Client: The target is ribosomal RNA large subunit methyltransferase H, from Alphaproteobacteria.

Target sequence: MEIKISAIGRQGRDGINNLFDEYRGRFDAQARNLGWRPLQFEARDIRPANVMKERAWLMSQCEGAGVVIALDERGKDLSSLAFADKLQGHAEKGHGHVQILIGGAEGFGDALRARADLLLSMGRMTWPHEMVRAMLAEQLFRAASILSNHPYHREG

Starting binder: MSKAERDGKEYAEFLKILLEKKNASDEPIRRFFEILRDPLDPESRELLKKIMLENGVTEEDLKKYGWI

Here is the predicted structure of the unmutated complex.
Amino acid sequence: MEIKISAIGRQGRDGINNLFDEYRGRFDAQARNLGWRPLQFEARDIRPANVMKERAWLMSQCEGAGVVIALDERGKDLSSLAFADKLQGHAEKGHGHVQILIGGAEGFGDALRARADLLLSMGRMTWPHEMVRAMLAEQLFRAASILSNHPYHREG
Amino acid sequence: MSKAERDGKEYAEFLKILLEKKNASDEPIRRFFEILRDPLDPESRELLKKIMLENGVTEEDLKKYGWI
């Protein structure tokens, strides 16, 4: 199984990028144990800002995906265990490509929400946009750790 | 400014944003402290603590969220 993250916006500040890269590397180590491919990430910074072009690019990233997950503040708030179970279920069904979308300031619009198989929330509190990528990478590592019985995940 | 100082200042800025939001839950704040702390060795944790204090994170918050 391969997980791809497609995000609207430029690369974040150095500190947030370092956090993202730290948890991406930890995820990739656990992904190897699961027989999964390394985490893929692409950001698209459209200048001048154009919501129609942003949404078109995100939609194009969904081509050939077995499952599309959109990060939406109003989406489902899944526990780490529930998120791990969903990823395992997709791997067991033979979905080769899980596509995760991070929208821009204007969000996804109706077409992308309808295309998504899951609208996922990273909690009930609004995160700064720059942090969302690092938060997602940590959640993916936590899910992979649960599935491989790594001690990272703390019951609590 | 060193890389550690730039990163630490940036993390302090995000912590202040999270702390300023009206708190139905501290879960996001606790998660961010864990995310910052888990990859660091003790020496690096001490350095980041100093940088956060210099950039307006309080000792009370560091204690509340398990840094000290």

Consultant: All structures and binding changes here are computed predictions, not laboratory measurements.

Client: Does K21H lose or gain affinity relative to the starting binder?

Consultant: It is predicted to lose affinity, so the start remains the parent. The binder's loop residue Lys21 lies against target Met125 and hydrogen-bonds to the backbone of Thr126. The histidine candidate cannot be placed reliably; its shorter side chain may not reach that backbone.

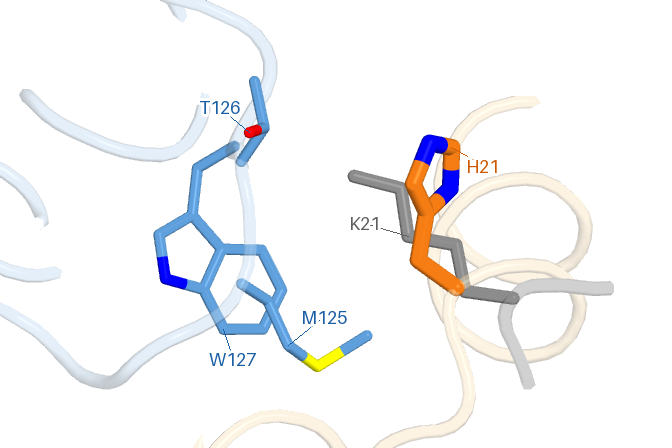
K21H near target Met125, Thr126 and Trp127, with the old side chain gray, the new one orange and target residues blue. Here and below, any dashes link polar atoms that lie close in one sampled model; the discussion ignores those that don't recur across predictions.

Client: Imagine the parent with only P39V. How would affinity compare?

Consultant: Predicted affinity is much higher, and this becomes the parent. In the binder's second helix, Pro39 touches only target Glu22, whereas valine also reaches Leu19 and Tyr23, probably filling a hydrophobic patch. Binder Asp38 also gains hydrogen bonds to target Tyr23 and Arg26, while Ile35 loses its bond to Tyr23.

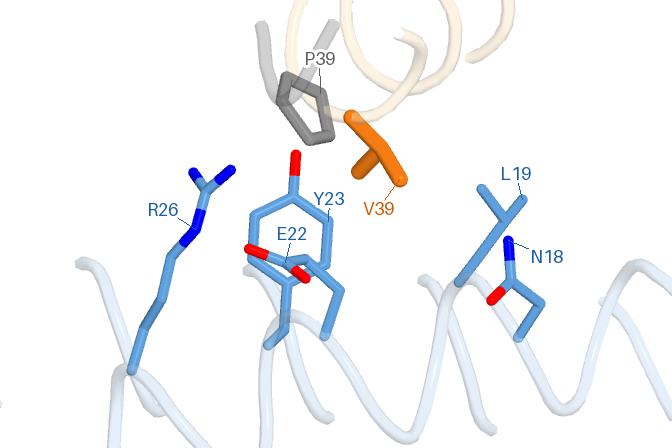
P39V beside target Leu19, Glu22, Tyr23 and Arg26.

Client: Is E34F harmful or helpful to the complex?

Consultant: Very helpful in the prediction, so it carries forward. Glu34, on the second helix, has no lasting target contact. Phenylalanine rests against target Tyr152 and Gly156, and its ring likely extends the buried surface.

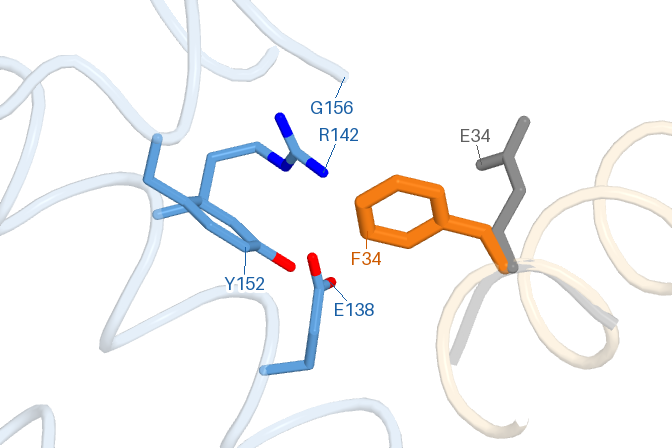
E34F with target Glu138, Arg142, Tyr152 and Gly156.

Client: Is the P28A candidate predicted to bind better?

Consultant: No, it is predicted worse, and the parent stays. At this second-helix position, proline and alanine both contact target Met125 and Trp127, so the contacts leave the decline unexplained.

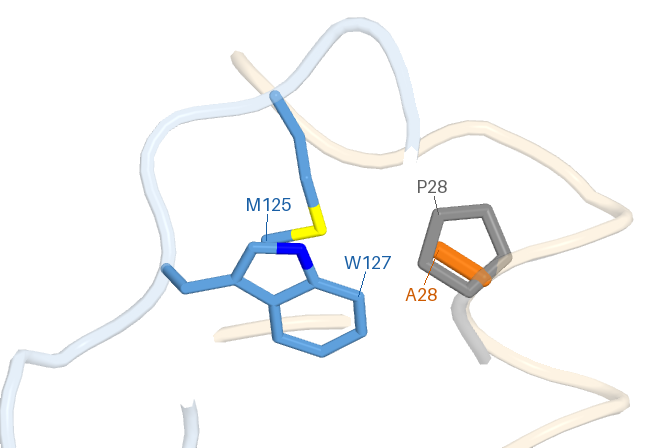
P28A against target Met125 and Trp127.

Client: Might L48I be expected to bind more poorly?

Consultant: Yes, much poorer binding is expected. Neither residue at this third-helix position keeps contact with the target. Yet binder Tyr11 loses its hydrogen bond to target Asn18, and binder Phe32 leaves target Leu19, though other contacts form. Isoleucine's branching may disturb the binder's own packing.

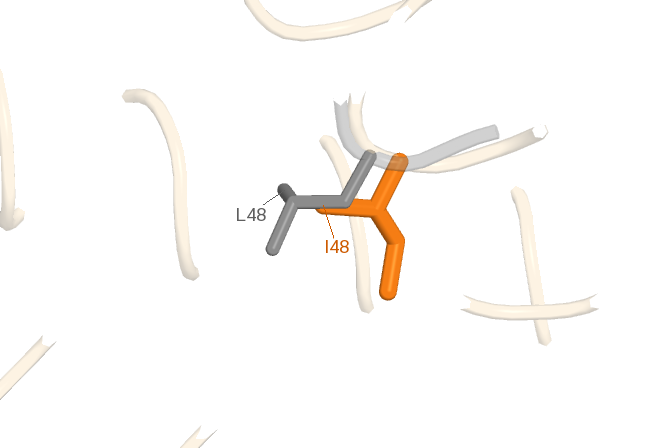
L48I, with no target residue close enough to draw.

Client: Do Y11H and K22Q together lose or gain affinity?

Consultant: They lose a great deal of predicted affinity, and no reliable complex emerges. Tyr11, in the first helix, contacts target Gly15 and Leu19 and hydrogen-bonds to Asn18 and the Gly15 backbone. The binder's loop residue Lys22 only grazes target Met125. Losing tyrosine's reach is a plausible cause, but neither edit is tested alone.

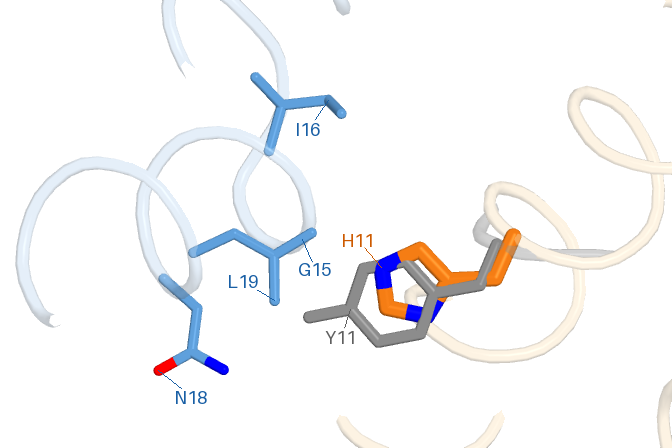
Y11H laid onto the parent's pose, near target Gly15, Ile16, Asn18 and Leu19.

Client: Suppose the only difference is F32I. How does affinity compare?

Consultant: It is predicted to be far lower, with no dependable binding arrangement. Phe32, on the second helix, bridges target Leu19 and Met131. Isoleucine is hydrophobic too, so the ring's size and shape probably matter.

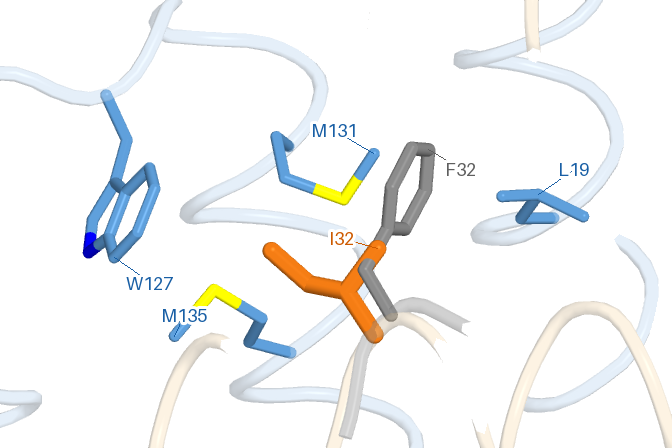
F32I among target Leu19, Trp127, Met131 and Met135.

Client: Does A24R harm or help?

Consultant: Neither; it is predicted to be roughly neutral and is not adopted. Neither alanine nor arginine holds a target contact from this binder loop.

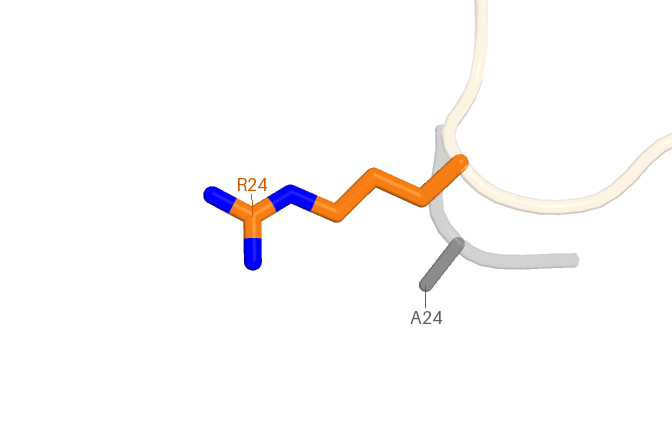
A24R, with no target residue within drawing range.

Client: Is V39P predicted to give the better binder?

Consultant: No, a far worse one. The restored proline keeps target Glu22 but loses Leu19 and Tyr23, and binder Asp7 and Glu10 lose hydrogen bonds to the target backbone. Valine's advantage therefore holds with Phe34 present.

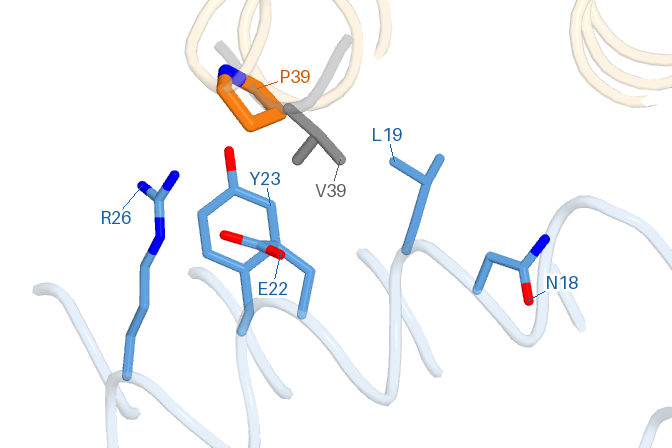
V39P beside target Leu19, Glu22 and Tyr23.

Client: Should I expect poorer binding from I35D?

Consultant: Yes, far poorer predicted binding, without a trustworthy placement. From the second helix, Ile35 nestles among target Leu19, Tyr23, Met135 and Glu138. Aspartate would put a negative charge in a largely hydrophobic site beside a glutamate, which is likely costly.

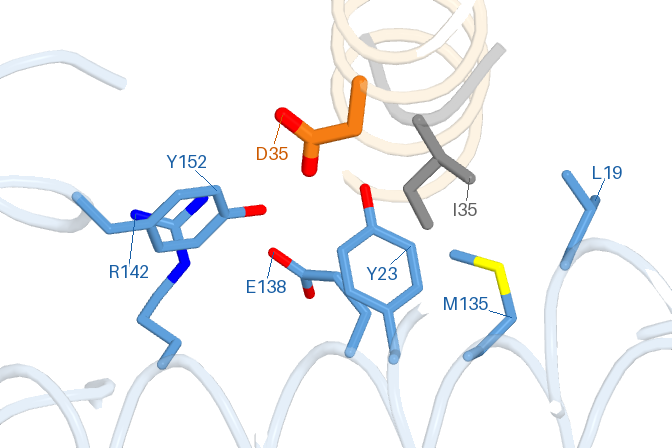
I35D laid onto the parent's pose, among target Leu19, Tyr23, Met135 and Glu138.

Client: Does combining A24R and P28A lose or gain affinity?

Consultant: It gains predicted affinity, and both edits join the parent. Arg24 still has no lasting target contact, and Ala28 retains target Met125 and Trp127. Binder Glu10 gains a salt bridge to target Arg13, while binder Leu18 and Phe32 lose target Met131 and Leu19, respectively. Neither edit helps alone, so the benefit belongs to the pair, and the contacts do not clearly explain it.

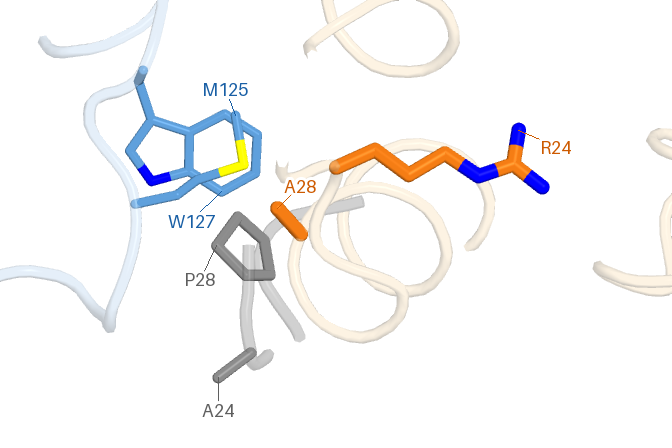
P28A and A24R, with target Met125 and Trp127.

Client: Picture the parent with K3Y and F34L. How would affinity compare?

Consultant: It is predicted to be much lower. On the first helix, Tyr3 settles against target Asn18, which lysine only brushes. Leu34 gives up target Tyr152 and Gly156 and merely skims Arg142, and binder Glu10 loses its salt bridge. This fits a preference for a ring at 34, though the edits' effects cannot be separated.

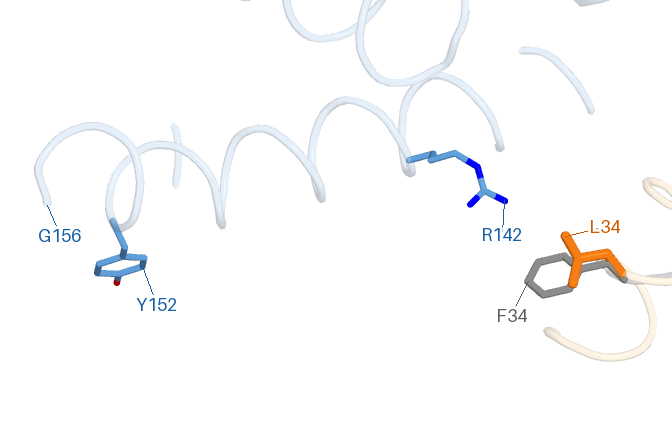
F34L near target Arg142, Tyr152 and Gly156.

Client: Are N23K and L40P together harmful or helpful?

Consultant: Very harmful in the prediction, which yields no convincing complex. Both lie in binder loops: Asn23 has no persistent target contact, and Leu40 hardly reaches target Asn18. Proline might distort the backbone beside binder Val39, but either edit could be responsible.

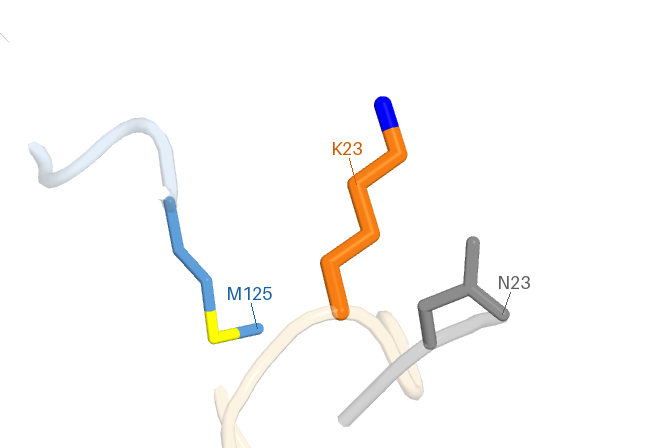
N23K near target Met125.

Client: Is R6Y predicted to be better?

Consultant: No, it is predicted worse. Neither side chain engages the target steadily from this first-helix position. Binder Tyr11 loses its bond to target Asn18, and binder Ala28 leaves target Met125, suggesting an indirect effect.

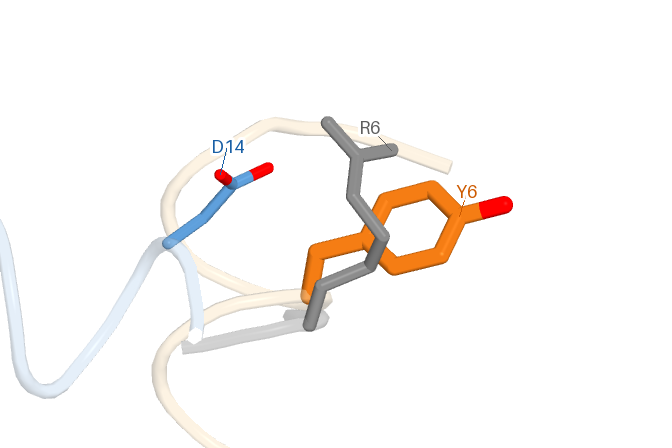
R6Y near target Asp14.

Client: Might V39E bind more poorly?

Consultant: Yes, much poorer binding is expected, and its placement is uncertain. Glutamate would bring charge to the target's Leu19 and Tyr23, where valine fits, and probably repel target Glu22.

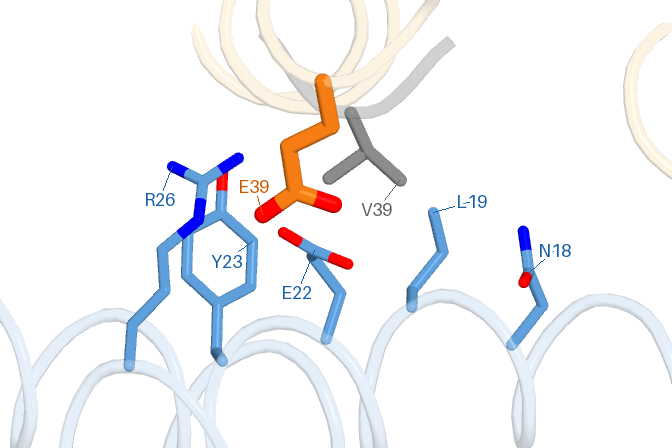
V39E laid onto the parent's pose, beside target Leu19, Glu22 and Tyr23.

Client: Does F14Y lose or gain affinity?

Consultant: Neither, by prediction, so phenylalanine stays. From the first helix, Phe14 contacts target Ile16, Pro128, Glu130 and Met131. Tyrosine loses Pro128 but hydrogen-bonds to Glu130, apparently an even trade.

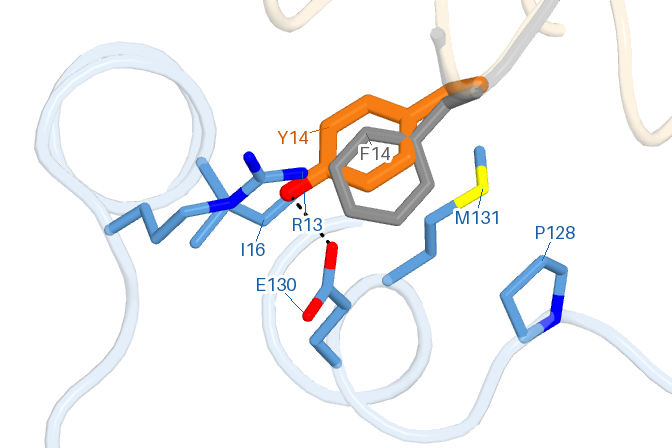
F14Y among target Ile16, Pro128, Glu130 and Met131.

Client: Imagine L18W together with R31I. How would affinity compare?

Consultant: Predicted affinity is far lower. On the first helix, Trp18 keeps leucine's contact with target Trp127 but swaps Met125 for Pro128. On the second, Ile31 keeps target Trp127 and adds Met125 and Met135, but forfeits arginine's salt bridge to Glu138. Binder Glu10 also loses its bridge to target Arg13. Lost charge pairing or tryptophan's bulk may be the cause; neither is isolated.

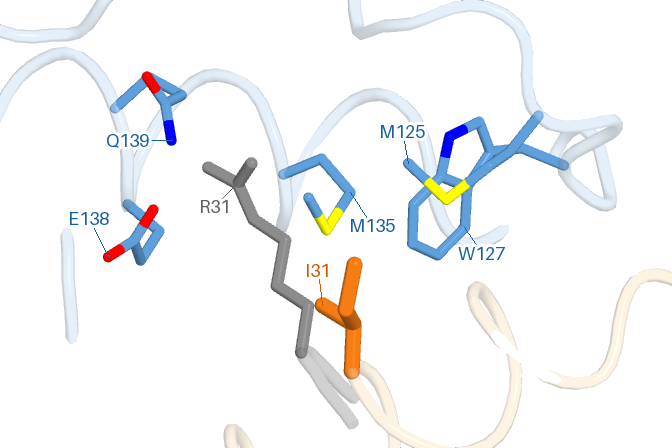
R31I near target Met125, Trp127, Met135 and Glu138.

Client: Which design is best overall?

Consultant: The one carrying A24R, P28A, E34F and P39V. It is predicted to bind far better than the start, with a confidently modelled interface.

Its sequence: MSKAERDGKEYAEFLKILLEKKNRSDEAIRRFFFILRDVLDPESRELLKKIMLENGVTEEDLKKYGWI

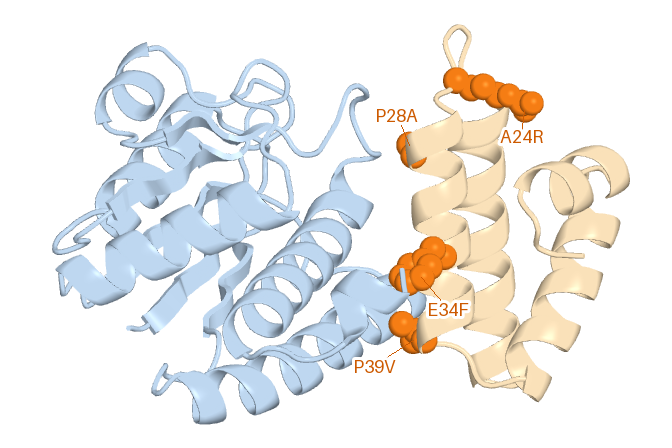
The final complex, with the target pale blue, the binder pale orange and side chains that differ from the start as orange spheres.

Client: What does this target want from a binder?

Consultant: The predictions favor a hydrophobic face on the second helix: Phe32 against target Met131 and Met135, Phe34 against Tyr152 and Gly156, and branched, uncharged Ile35 and Val39 over Leu19 and Tyr23. On the first helix, binder Tyr11 contacts target Gly15, Asn18 and Leu19, and position 14 accepts phenylalanine or tyrosine.

The preferred model also has salt bridges from binder Glu10 and Glu13 to target Arg13, Arg31 to target Glu138, and Asp38 to target Arg26. Binder Lys21 reaches the target's Thr126 backbone, and Ala28 is favored only alongside Arg24.

The predictions argue against acidic residues at binder positions 35 and 39, proline at 39, isoleucine at 32 and histidine at 21. They also favor keeping Arg6 and Leu48, although neither holds a direct contact with the target.